# Matching a nanobody to a mixed polar and nonpolar surface

The colicin immunity domain-containing protein of *Pseudomonas aeruginosa* asks two things of a binder. The site, built from helices and adjoining loops, mixes aromatic and aliphatic side chains with serines and charges of both signs. A binder must cover the nonpolar groups while supplying partners for the polar groups it shields from water.

Target sequence: MSKAMVDLAKQLVESKIGGSEFASKFFSQWRAERASGQLRGDDKNLGSCLSELFSLADSCVDGERVNQSDLTEVELRAEVKSTLARFKYI

Starting nanobody (VHH) sequence: QVQLQESGGGLVQAGGSLRLSCAASGRAFSRLVMGWFRQAPGKEREFVAAVTKGFAGPYYADSVKGRFTISRDNAKNTVFLQMNSLKPEDTAVYYCAGSRNPFLLEEPEEYDYWGKGTQVTVSS

Computed backbone of the complex, before any changes:
């Protein structure tokens, strides 16, 4: 696993990209790293952070809320910022 | 805290179809990533399919793409595996699994909850 998905999350927090772009690029990077065998790693802090970011990106809606767990862009940015801070990436 | 129970296994001829079900007990089903794994005698447990709680989409092992479909019904706390065009190499015990925050969706170690398994046997 690489820090590329953490770097995408930082761009979201810095408002350089929106929630929809974040989610799309996050899963694109995840799929690429899955295909190349890069998802495995020994960095438990990074692994735990990426697990939470995966769940947050999975919950991002590009429109009206469908489920109570769905996140708007504002909510997503706040949750991602909190996650990065807890895992010491910001 | 989640209990999983598979059903729908059995004996079927090659080219046939089966639908597996996995009933979950507990309140957290809708927050889980759900997966199917299988294990043939003498082999390691292998990933078959997973479905997330949201929009990442379903994921399939290459060996089952286009033949198998995973789905979930949160109102019934149930996940399904529709298996079409079955081959003898699909013969295995099929396990339902669940995880709250997996990252490596294909890895059995990422899953916290497991069923007891249901046998699928595909005869030639």
């Amino acid at each position: 696993m690489s820090k590329a998905m953490v770097d995408l999350a930082k761009q979201l927090v810095e408002s350089k990209i929106g929630g929809s772009e974040f989610a799309s690029k996050f899963f694109s990077q995840w799929r690429a790293e899955r295909a190349s065998g890069q998802l495995r790693g020994d960095d438990k802090n990074l692994g735990s952070c990426l697990s939470e970011l995966f769940s947050l990106a999975d919950s991002c809606v590009d429109g009206e809320r469908v489920n109570q767990s769905d996140l708007t862009e504002v909510e997503l940015r706040a949750e991602v910022k909190s996650t990065l801070a807890r895992f010491k990436y910001i | 805290q989640v209990q999983l129970q598979e059903s729908g296994g059995g004996l079927v001829q090659a080219g046939g179809s089966l639908r597996l079900s996995c009933a979950a007990s507990g309140r957290a089903f809708s927050r889980l990533v759900m997966g199917w794994f299988r294990q043939a005698p003498g082999k390691e447990r292998e990933f078959v399919a997973a479905v997330t709680k949201g929009f990442a989409g379903p994921y399939y092992a290459d060996s089952v793409k286009g033949r198998f479909t995973i789905s979930r019904d949160n109102a019934k706390n149930t996940v399904f595996l529709q298996m079409n065009s079955l081959k003898p190499e699909d013969t295995a015990v099929y396990y339902c699994a669940g995880s709250r925050n997996p990252f490596l969706l294909e890895e059995p170690e990422e899953y916290d909850y497991w069923g007891k398994g249901t046998q699928v046997t595909v005869s030639s």

All structures and binding effects described here come from computation, not measurement. Residues are numbered sequentially along each chain, without an antibody numbering scheme.

In the starting model, the binder's CDR2 loop gathers hydrogen bonds around target Asp58, while CDR3 lies against the nonpolar patch around target Trp30 and pairs with nearby arginines. Every mutation is in the binder, and each mutant is made from and compared with the running best, initially the starting design.

## Leu104Ile

If the binder takes on Leu104Ile, its engagement with the target will likely be impaired. The original leucine rests against target Leu39, whereas the mutant cannot be placed reliably. Isoleucine branches closer to the backbone, which may suit this loop less well. Leucine stays.

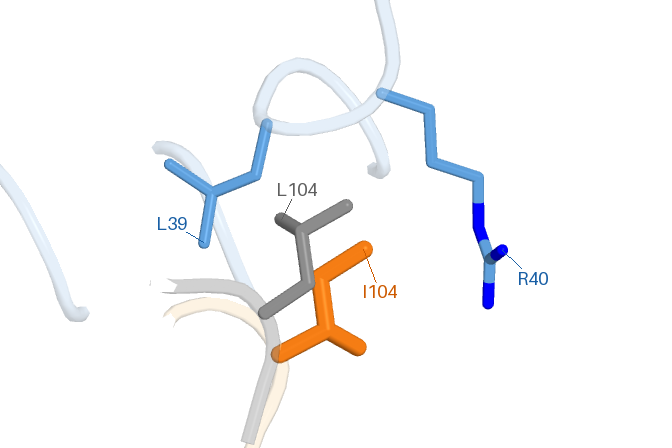
Leu104Ile beside target Leu39 and Arg40, with the old side chain gray, the new one orange and target residues blue. These views use one predicted model apiece and draw its polar contacts as dashes; the text goes by what most predictions agree on, which may be fewer bonds.

## Phe103Leu

Carrying Phe103Leu, the binder is predicted to bind less well than the running best. The phenylalanine touches target Met1, Met5, Trp30, Leu39, Leu50, Ser51 and Phe54, and its backbone hydrogen-bonds to Trp30. Leucine reaches only target Met1 and Gly47, although binder Tyr59 gains contact with target Arg34. In this background the smaller side chain seems to seat poorly in the patch, and phenylalanine is retained.

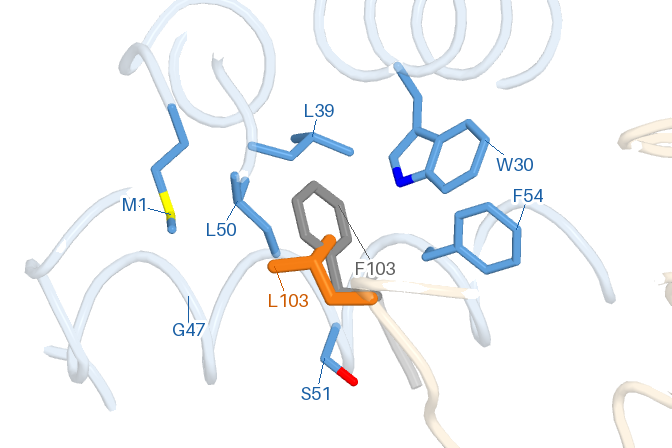
Phe103Leu among target Met1, Trp30, Leu39, Gly47, Leu50, Ser51 and Phe54.

## Asn101His

If Asn101His is introduced, binding is expected to stay about the same. The backbone hydrogen bond to target Ser51 is lost, and histidine only grazes target Ser51 and Ser55. Binder Leu105 meanwhile gains contact with target Phe54, perhaps offsetting the loss. The mutation is not adopted.

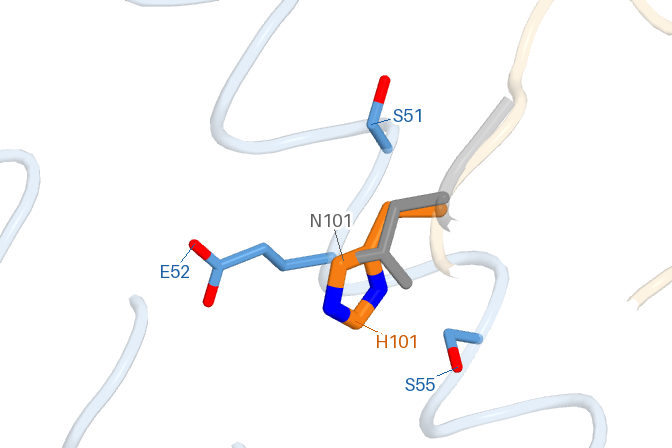
Asn101His near target Ser51, Glu52 and Ser55.

## Leu105Pro

Computed for Leu105Pro: much weaker binding. Leucine lies against target Trp30, but the mutant has no dependable bound arrangement. Proline shortens the side chain, removes the backbone NH and restricts the loop, any of which could disturb CDR3. Leucine is kept.

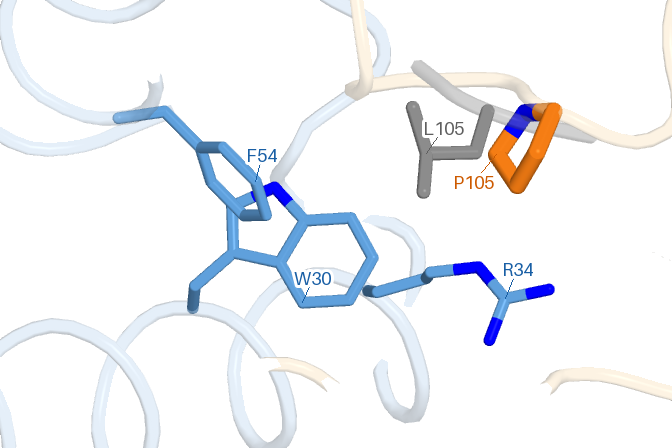
Leu105Pro near target Trp30, Arg34 and Phe54.

## Thr52Ser/Phe55His/Leu105Val

Introducing Thr52Ser/Phe55His/Leu105Val lowers the predicted affinity. Binder Ser52 keeps the hydrogen bond to target Asp58 but, lacking threonine's methyl group, loses target Phe54. Binder His55 gives up phenylalanine's contacts with target Ser59, Val61 and Asp70, lying against Asp58 and hydrogen-bonding to the Cys60 backbone. Binder Val105 still touches target Trp30. Reduced nonpolar contact may explain the decline, but no single mutation can be blamed, and the set is dropped.

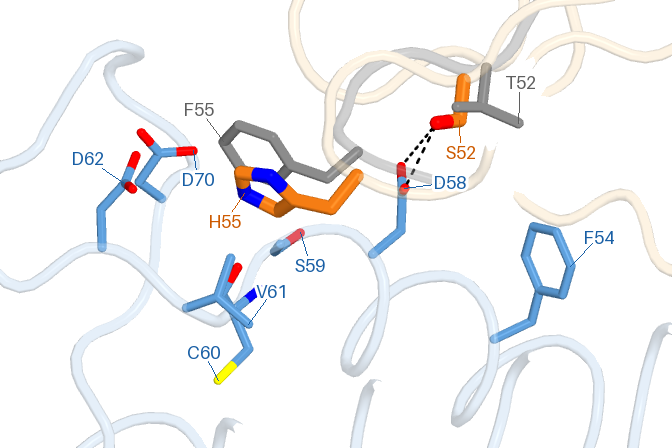
Phe55His and Thr52Ser near target Phe54, Asp58, Ser59, Cys60 and Asp70.

## Phe55Arg

With Phe55Arg, the binder's engagement with the target will likely be enhanced. Phenylalanine lies along the target stretch from Ser59 to Val61 and against Asp70. Arginine preserves the backbone bonds to target Asp58, contacts Ala23, Asp58 and Cys60, and adds hydrogen bonds to Ser20 and the Cys60 backbone. A long aliphatic stem with a hydrogen-donating tip appears to suit this partly polar surface. This mutant becomes the running best.

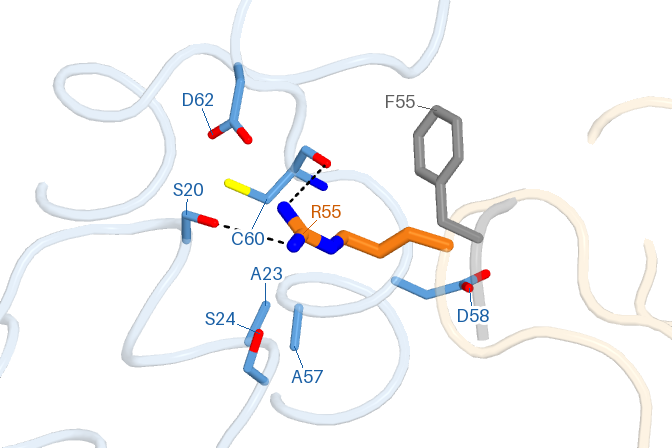
Phe55Arg near target Ser20, Ala23, Asp58, Cys60 and Asp62.

## Gly54Asn

Relative to the running best, a binder carrying Gly54Asn is modelled as impaired in binding. Asparagine keeps glycine's backbone bond to target Asp58 and adds hydrogen bonds to the Asp58 backbone and to target Asp70. Its neighbors pay, however: binder Lys53 loses its salt bridge with target Asp58 and a bond to target Ser55, and binder Arg55 loses target Ser20. Despite some new contacts elsewhere, accommodating a side chain here seems to unsettle the loop. Glycine stays.

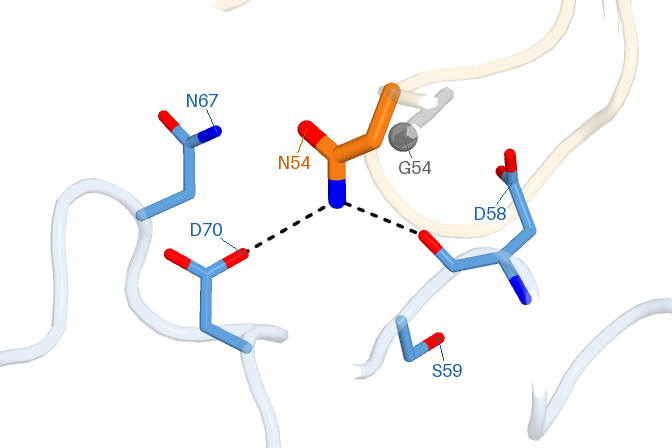
Gly54Asn near target Asp58, Ser59, Asn67 and Asp70.

## Tyr59Asp/Pro102Asn/Phe103Glu

If Tyr59Asp/Pro102Asn/Phe103Glu is introduced, binding is predicted to weaken sharply, and no trustworthy complex emerges. Beforehand, binder Tyr59 covers target Trp30 and Arg31, binder Phe103 occupies the nonpolar patch, and binder Pro102 only brushes target Ser51 and Phe54. Replacing aromatic rings with carboxylates, which are costly to strip of water, is a plausible cause, though the effects cannot be separated. None is carried forward.

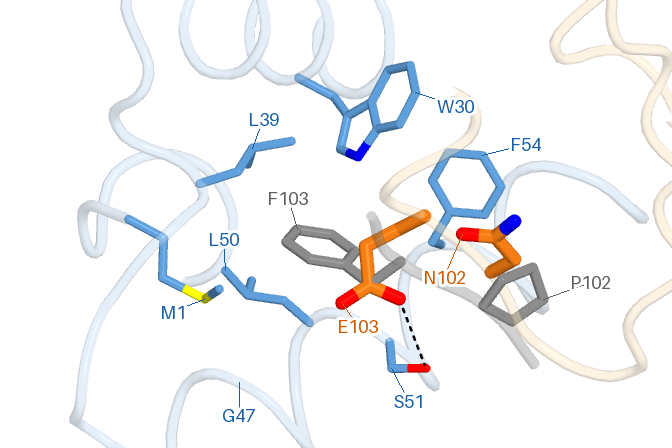
Phe103Glu and Pro102Asn near target Trp30, Leu39, Leu50, Ser51 and Phe54.

## Ala56Gly

Computed for Ala56Gly: tighter binding. Removing the methyl group sacrifices contact with target Phe27 and Phe54, but the backbone bonds to target Arg31 and Asp58 persist, and binder Lys53 gains a hydrogen bond to target Ser59. Glycine may let the loop settle more comfortably, with backbone fit mattering more than the lost contact. The mutation joins Phe55Arg in the running best.

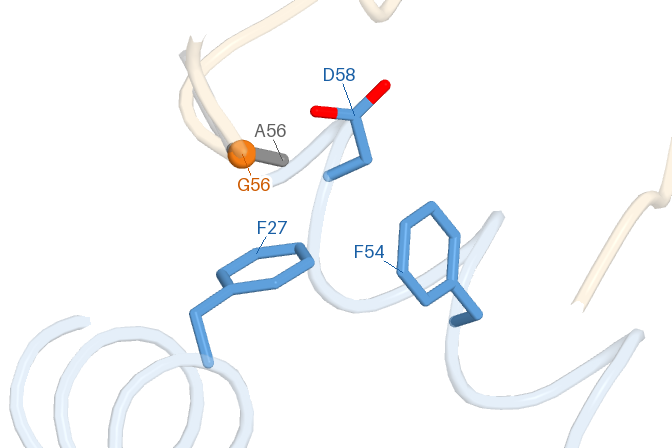
Ala56Gly near target Phe27, Phe54 and Asp58.

## Val33Ile/Pro58Thr/Asn101Asp

Introducing Val33Ile/Pro58Thr/Asn101Asp raises the predicted affinity. Binder Ile33, in CDR1, reaches target Phe54, where valine had no steady contact. Binder Thr58 forms a backbone hydrogen bond with target Arg31, which proline only grazed. Binder Asp101 stays against target Ser51 and adds a hydrogen bond to target Ser55. Binder Arg55 also trades side-chain contact with target Asp58 for contact with Ser20 and Phe27. Any of these could contribute, and all three mutations enter the running best together.

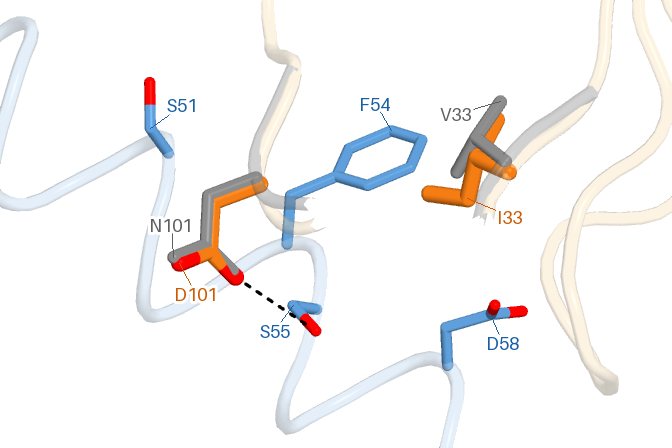
Asn101Asp and Val33Ile near target Ser51, Phe54, Ser55 and Asp58.

## Gly54Asp/Gly56Ser/Leu105Ile

If the binder takes on Gly54Asp/Gly56Ser/Leu105Ile, its engagement will likely be severely impaired. Both glycines bond through their backbones to target Asp58, and binder Leu105 touches target Trp30 and Phe54. The mutant cannot be positioned with confidence. Crowding and charge repulsion near Asp58 are possible causes, but this mutant alone cannot apportion them. It is set aside.

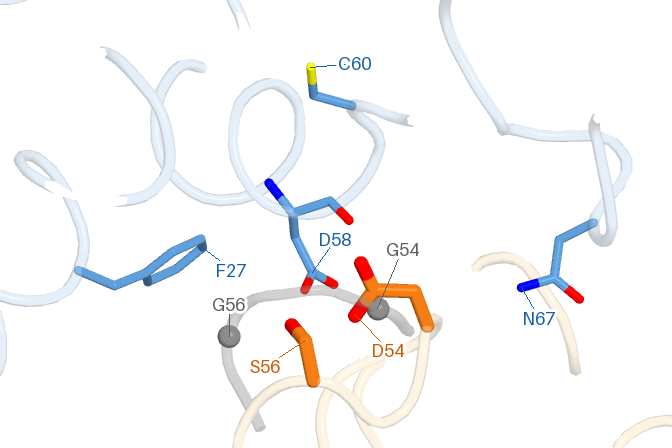
Gly56Ser and Gly54Asp overlaid on the earlier design's pose, near target Phe27, Asp58, Cys60 and Asn67.

## Ser30His

Carrying Ser30His, the binder is predicted to bind about as well as the running best. Serine skims the target loop from Asn67 to Ser69, while histidine makes fuller contact with Gln68 and Ser69. Added contact at this polar edge apparently earns little, so serine remains.

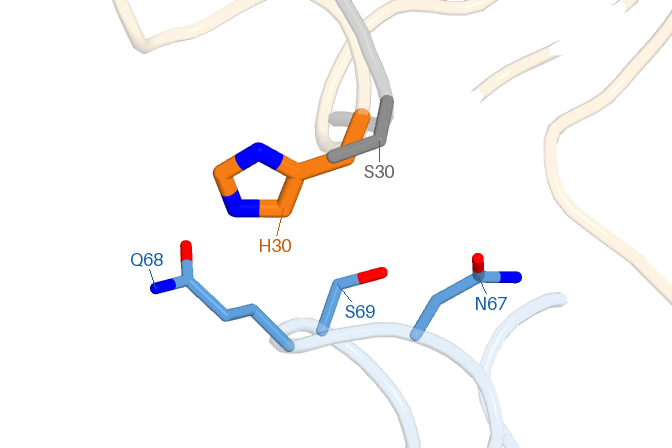
Ser30His beside target Asn67, Gln68 and Ser69.

## Gly56Phe/Gly57Asp/Leu104Gly

If Gly56Phe/Gly57Asp/Leu104Gly is introduced, binding is expected to weaken greatly. In the running best, binder Gly56 bonds to target Arg31 and Asp58, binder Gly57 lies just within reach of that arginine, and binder Leu104 meets target Leu39. The mutant yields no reliable placement. It adds bulk to a closely fitted CDR2 and strips a side chain from CDR3, and either could be costly. The running best is unchanged.

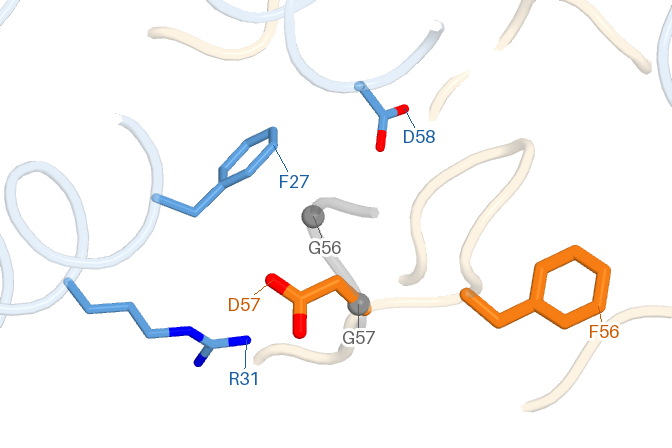
Gly56Phe and Gly57Asp overlaid on the earlier design's pose, near target Phe27, Arg31 and Asp58.

## Ser30Leu/Tyr59Trp/Leu104Met

Computed for Ser30Leu/Tyr59Trp/Leu104Met: essentially unaltered binding. Binder Leu30 touches target Asn67, and binder Met104 contacts target Arg40 in place of Leu39. Binder Trp59 covers target Trp30, Arg31 and Arg34 as tyrosine did, but without the hydrogen bond to Arg31. Elsewhere, binder Lys53 exchanges target Ser55 for Ser69, binder Pro102 gains target Trp30 and Ser51, and binder Tyr60 loses its backbone bond to target Arg34. Gains and losses seem to balance, and the set is not adopted.

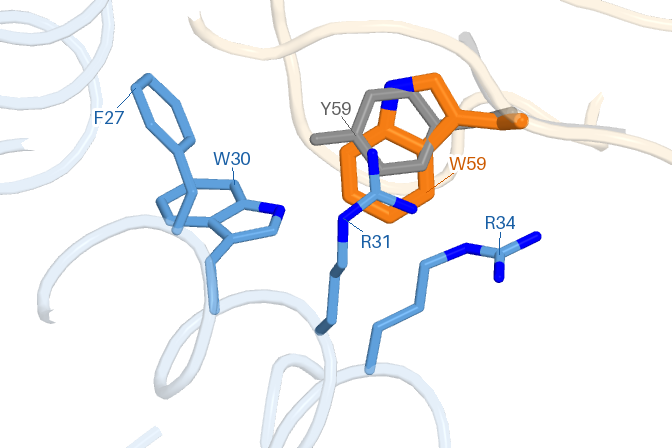
Tyr59Trp near target Phe27, Trp30, Arg31 and Arg34.

## Gly54Asp

Introducing Gly54Asp alone greatly lowers the predicted affinity. Glycine offers its backbone to target Asp58, whereas the aspartate mutant has no credible bound position. Asparagine already suggested that a side chain is awkward here, and a carboxylate near target Asp58 and Asp70 probably adds repulsion. This mutation could by itself account for the decline with Gly54Asp/Gly56Ser/Leu105Ile, leaving the other two unjudged. Glycine is retained.

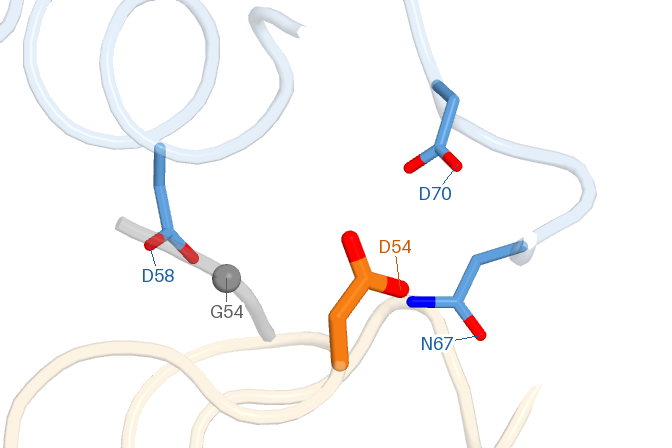
Gly54Asp overlaid on the earlier design's pose, near target Asp58, Asn67 and Asp70.

## Thr58Glu/Tyr59Leu/Phe103Leu

If the binder takes on Thr58Glu/Tyr59Leu/Phe103Leu, its engagement will likely be preserved. Binder Glu58 keeps the backbone bond to target Arg31, while binder Leu59 retains only target Arg34. Binder Leu103 loses target Met1, Met5 and Leu39 but, unlike in the earlier single mutant, holds Leu50, Ser51, Phe54 and the bond to Trp30. Binder Arg55 and Tyr60 also lose backbone bonding. The contacts do not explain why these losses are tolerated, though the cost of Phe103Leu appears to depend on context. The running best stands.

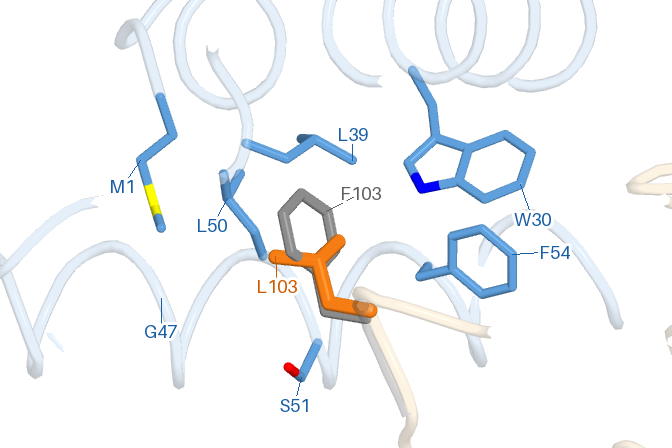
Phe103Leu among target Met1, Trp30, Leu39, Leu50, Ser51 and Phe54.

## Gly56Glu

Carrying Gly56Glu, the binder is predicted to bind far more weakly than the running best. Glutamate touches target Phe27 and replaces the backbone bond to target Arg31 with a salt bridge. However, binder Arg55 shifts from target Ser20 and Phe27 toward Asp58, and binder Tyr60 loses its bond to target Arg34. As with alanine, a side chain here seems to cost more than its contacts repay, and this one also brings negative charge near target Asp58. Glycine stays.

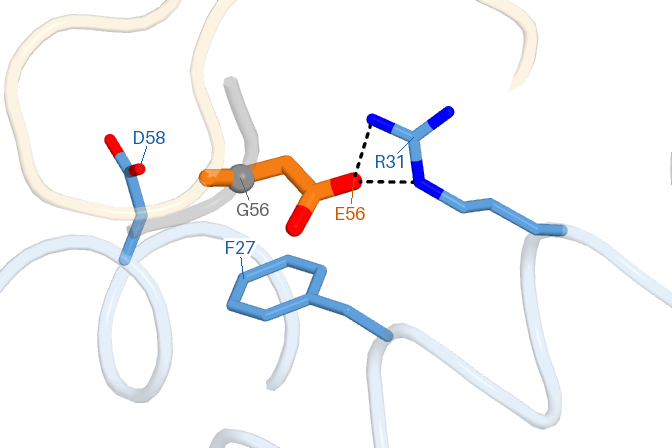
Gly56Glu near target Phe27, Arg31 and Asp58.

## Lys53Trp

If Lys53Trp is introduced, binding is expected to weaken markedly. Lysine hydrogen-bonds to target Ser55 and Ser59 and lies against Asp58. Tryptophan keeps only the backbone bond to Asp58. Binder Asn74 also loses its hydrogen bond to target Asn67, although binder Arg31 gains contact with target Ser69. A rigid, neutral ring seems a poor substitute for a flexible amine on this polar, acidic surface. Lysine is kept.

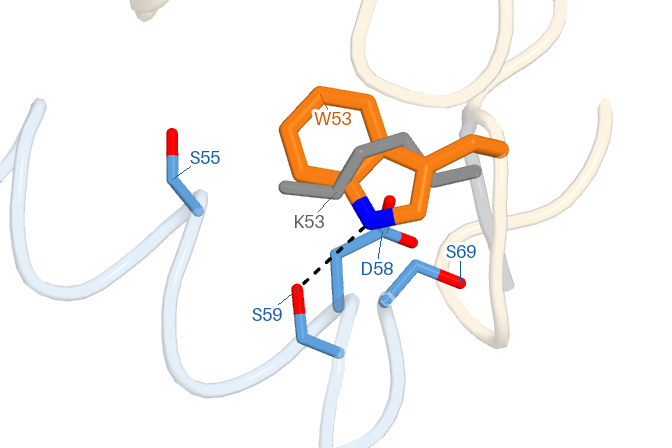
Lys53Trp near target Ser55, Asp58, Ser59 and Ser69.

## The resulting design

The best design overall carries Val33Ile/Phe55Arg/Ala56Gly/Pro58Thr/Asn101Asp. It is predicted to bind far better than the starting nanobody, and its interface is modelled with confidence.

Final sequence: QVQLQESGGGLVQAGGSLRLSCAASGRAFSRLIMGWFRQAPGKEREFVAAVTKGRGGTYYADSVKGRFTISRDNAKNTVFLQMNSLKPEDTAVYYCAGSRDPFLLEEPEEYDYWGKGTQVTVSS

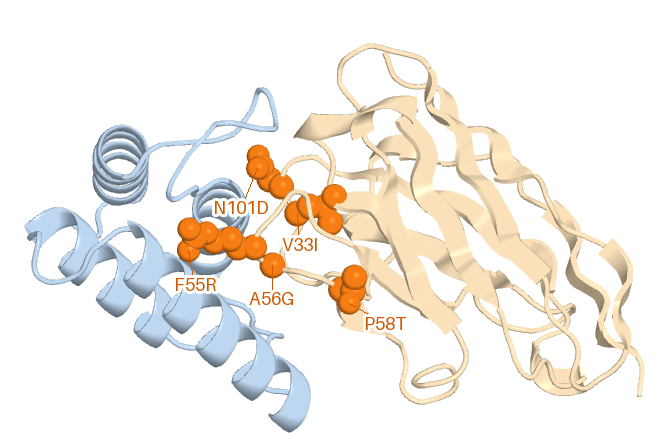
The whole final complex, with the target pale blue, the binder pale orange and side chains that differ from the start as orange spheres.

## What the target asks of a binder

The predictions favor a CDR2 whose backbone fits closely around target Asp58, with glycine at binder positions 54 and 56 and hydrogen bonding from binder Thr52. Long, positively charged side chains suit positions 53 and 55: lysine bonds to target Ser55 and Ser59, while arginine reaches target Ser20 and, in the final model, forms a salt bridge with Asp62.

On the nonpolar patch around target Trp30 and Phe54, the predictions favor phenylalanine at binder position 103 and leucines at 104 and 105, although leucine at 103 and methionine at 104 are each tolerated in one combination. Binder Ile33, Thr58 and Asp101 are supported as a group. Binder Tyr59 covers target Trp30 and Arg31 but appears replaceable by other large nonpolar residues, and position 30 is permissive. Binder Glu106 and Glu107 pair with target Arg34 and Arg40, though their importance is untested.

The predictions argue against side chains at binder positions 54 and 56, especially acidic ones, and against tryptophan at 53, isoleucine at 104 and proline at 105. Carboxylates on the nonpolar patch are also suspect. A new hydrogen bond or salt bridge is unlikely to help here if it displaces the contacts of its neighbors.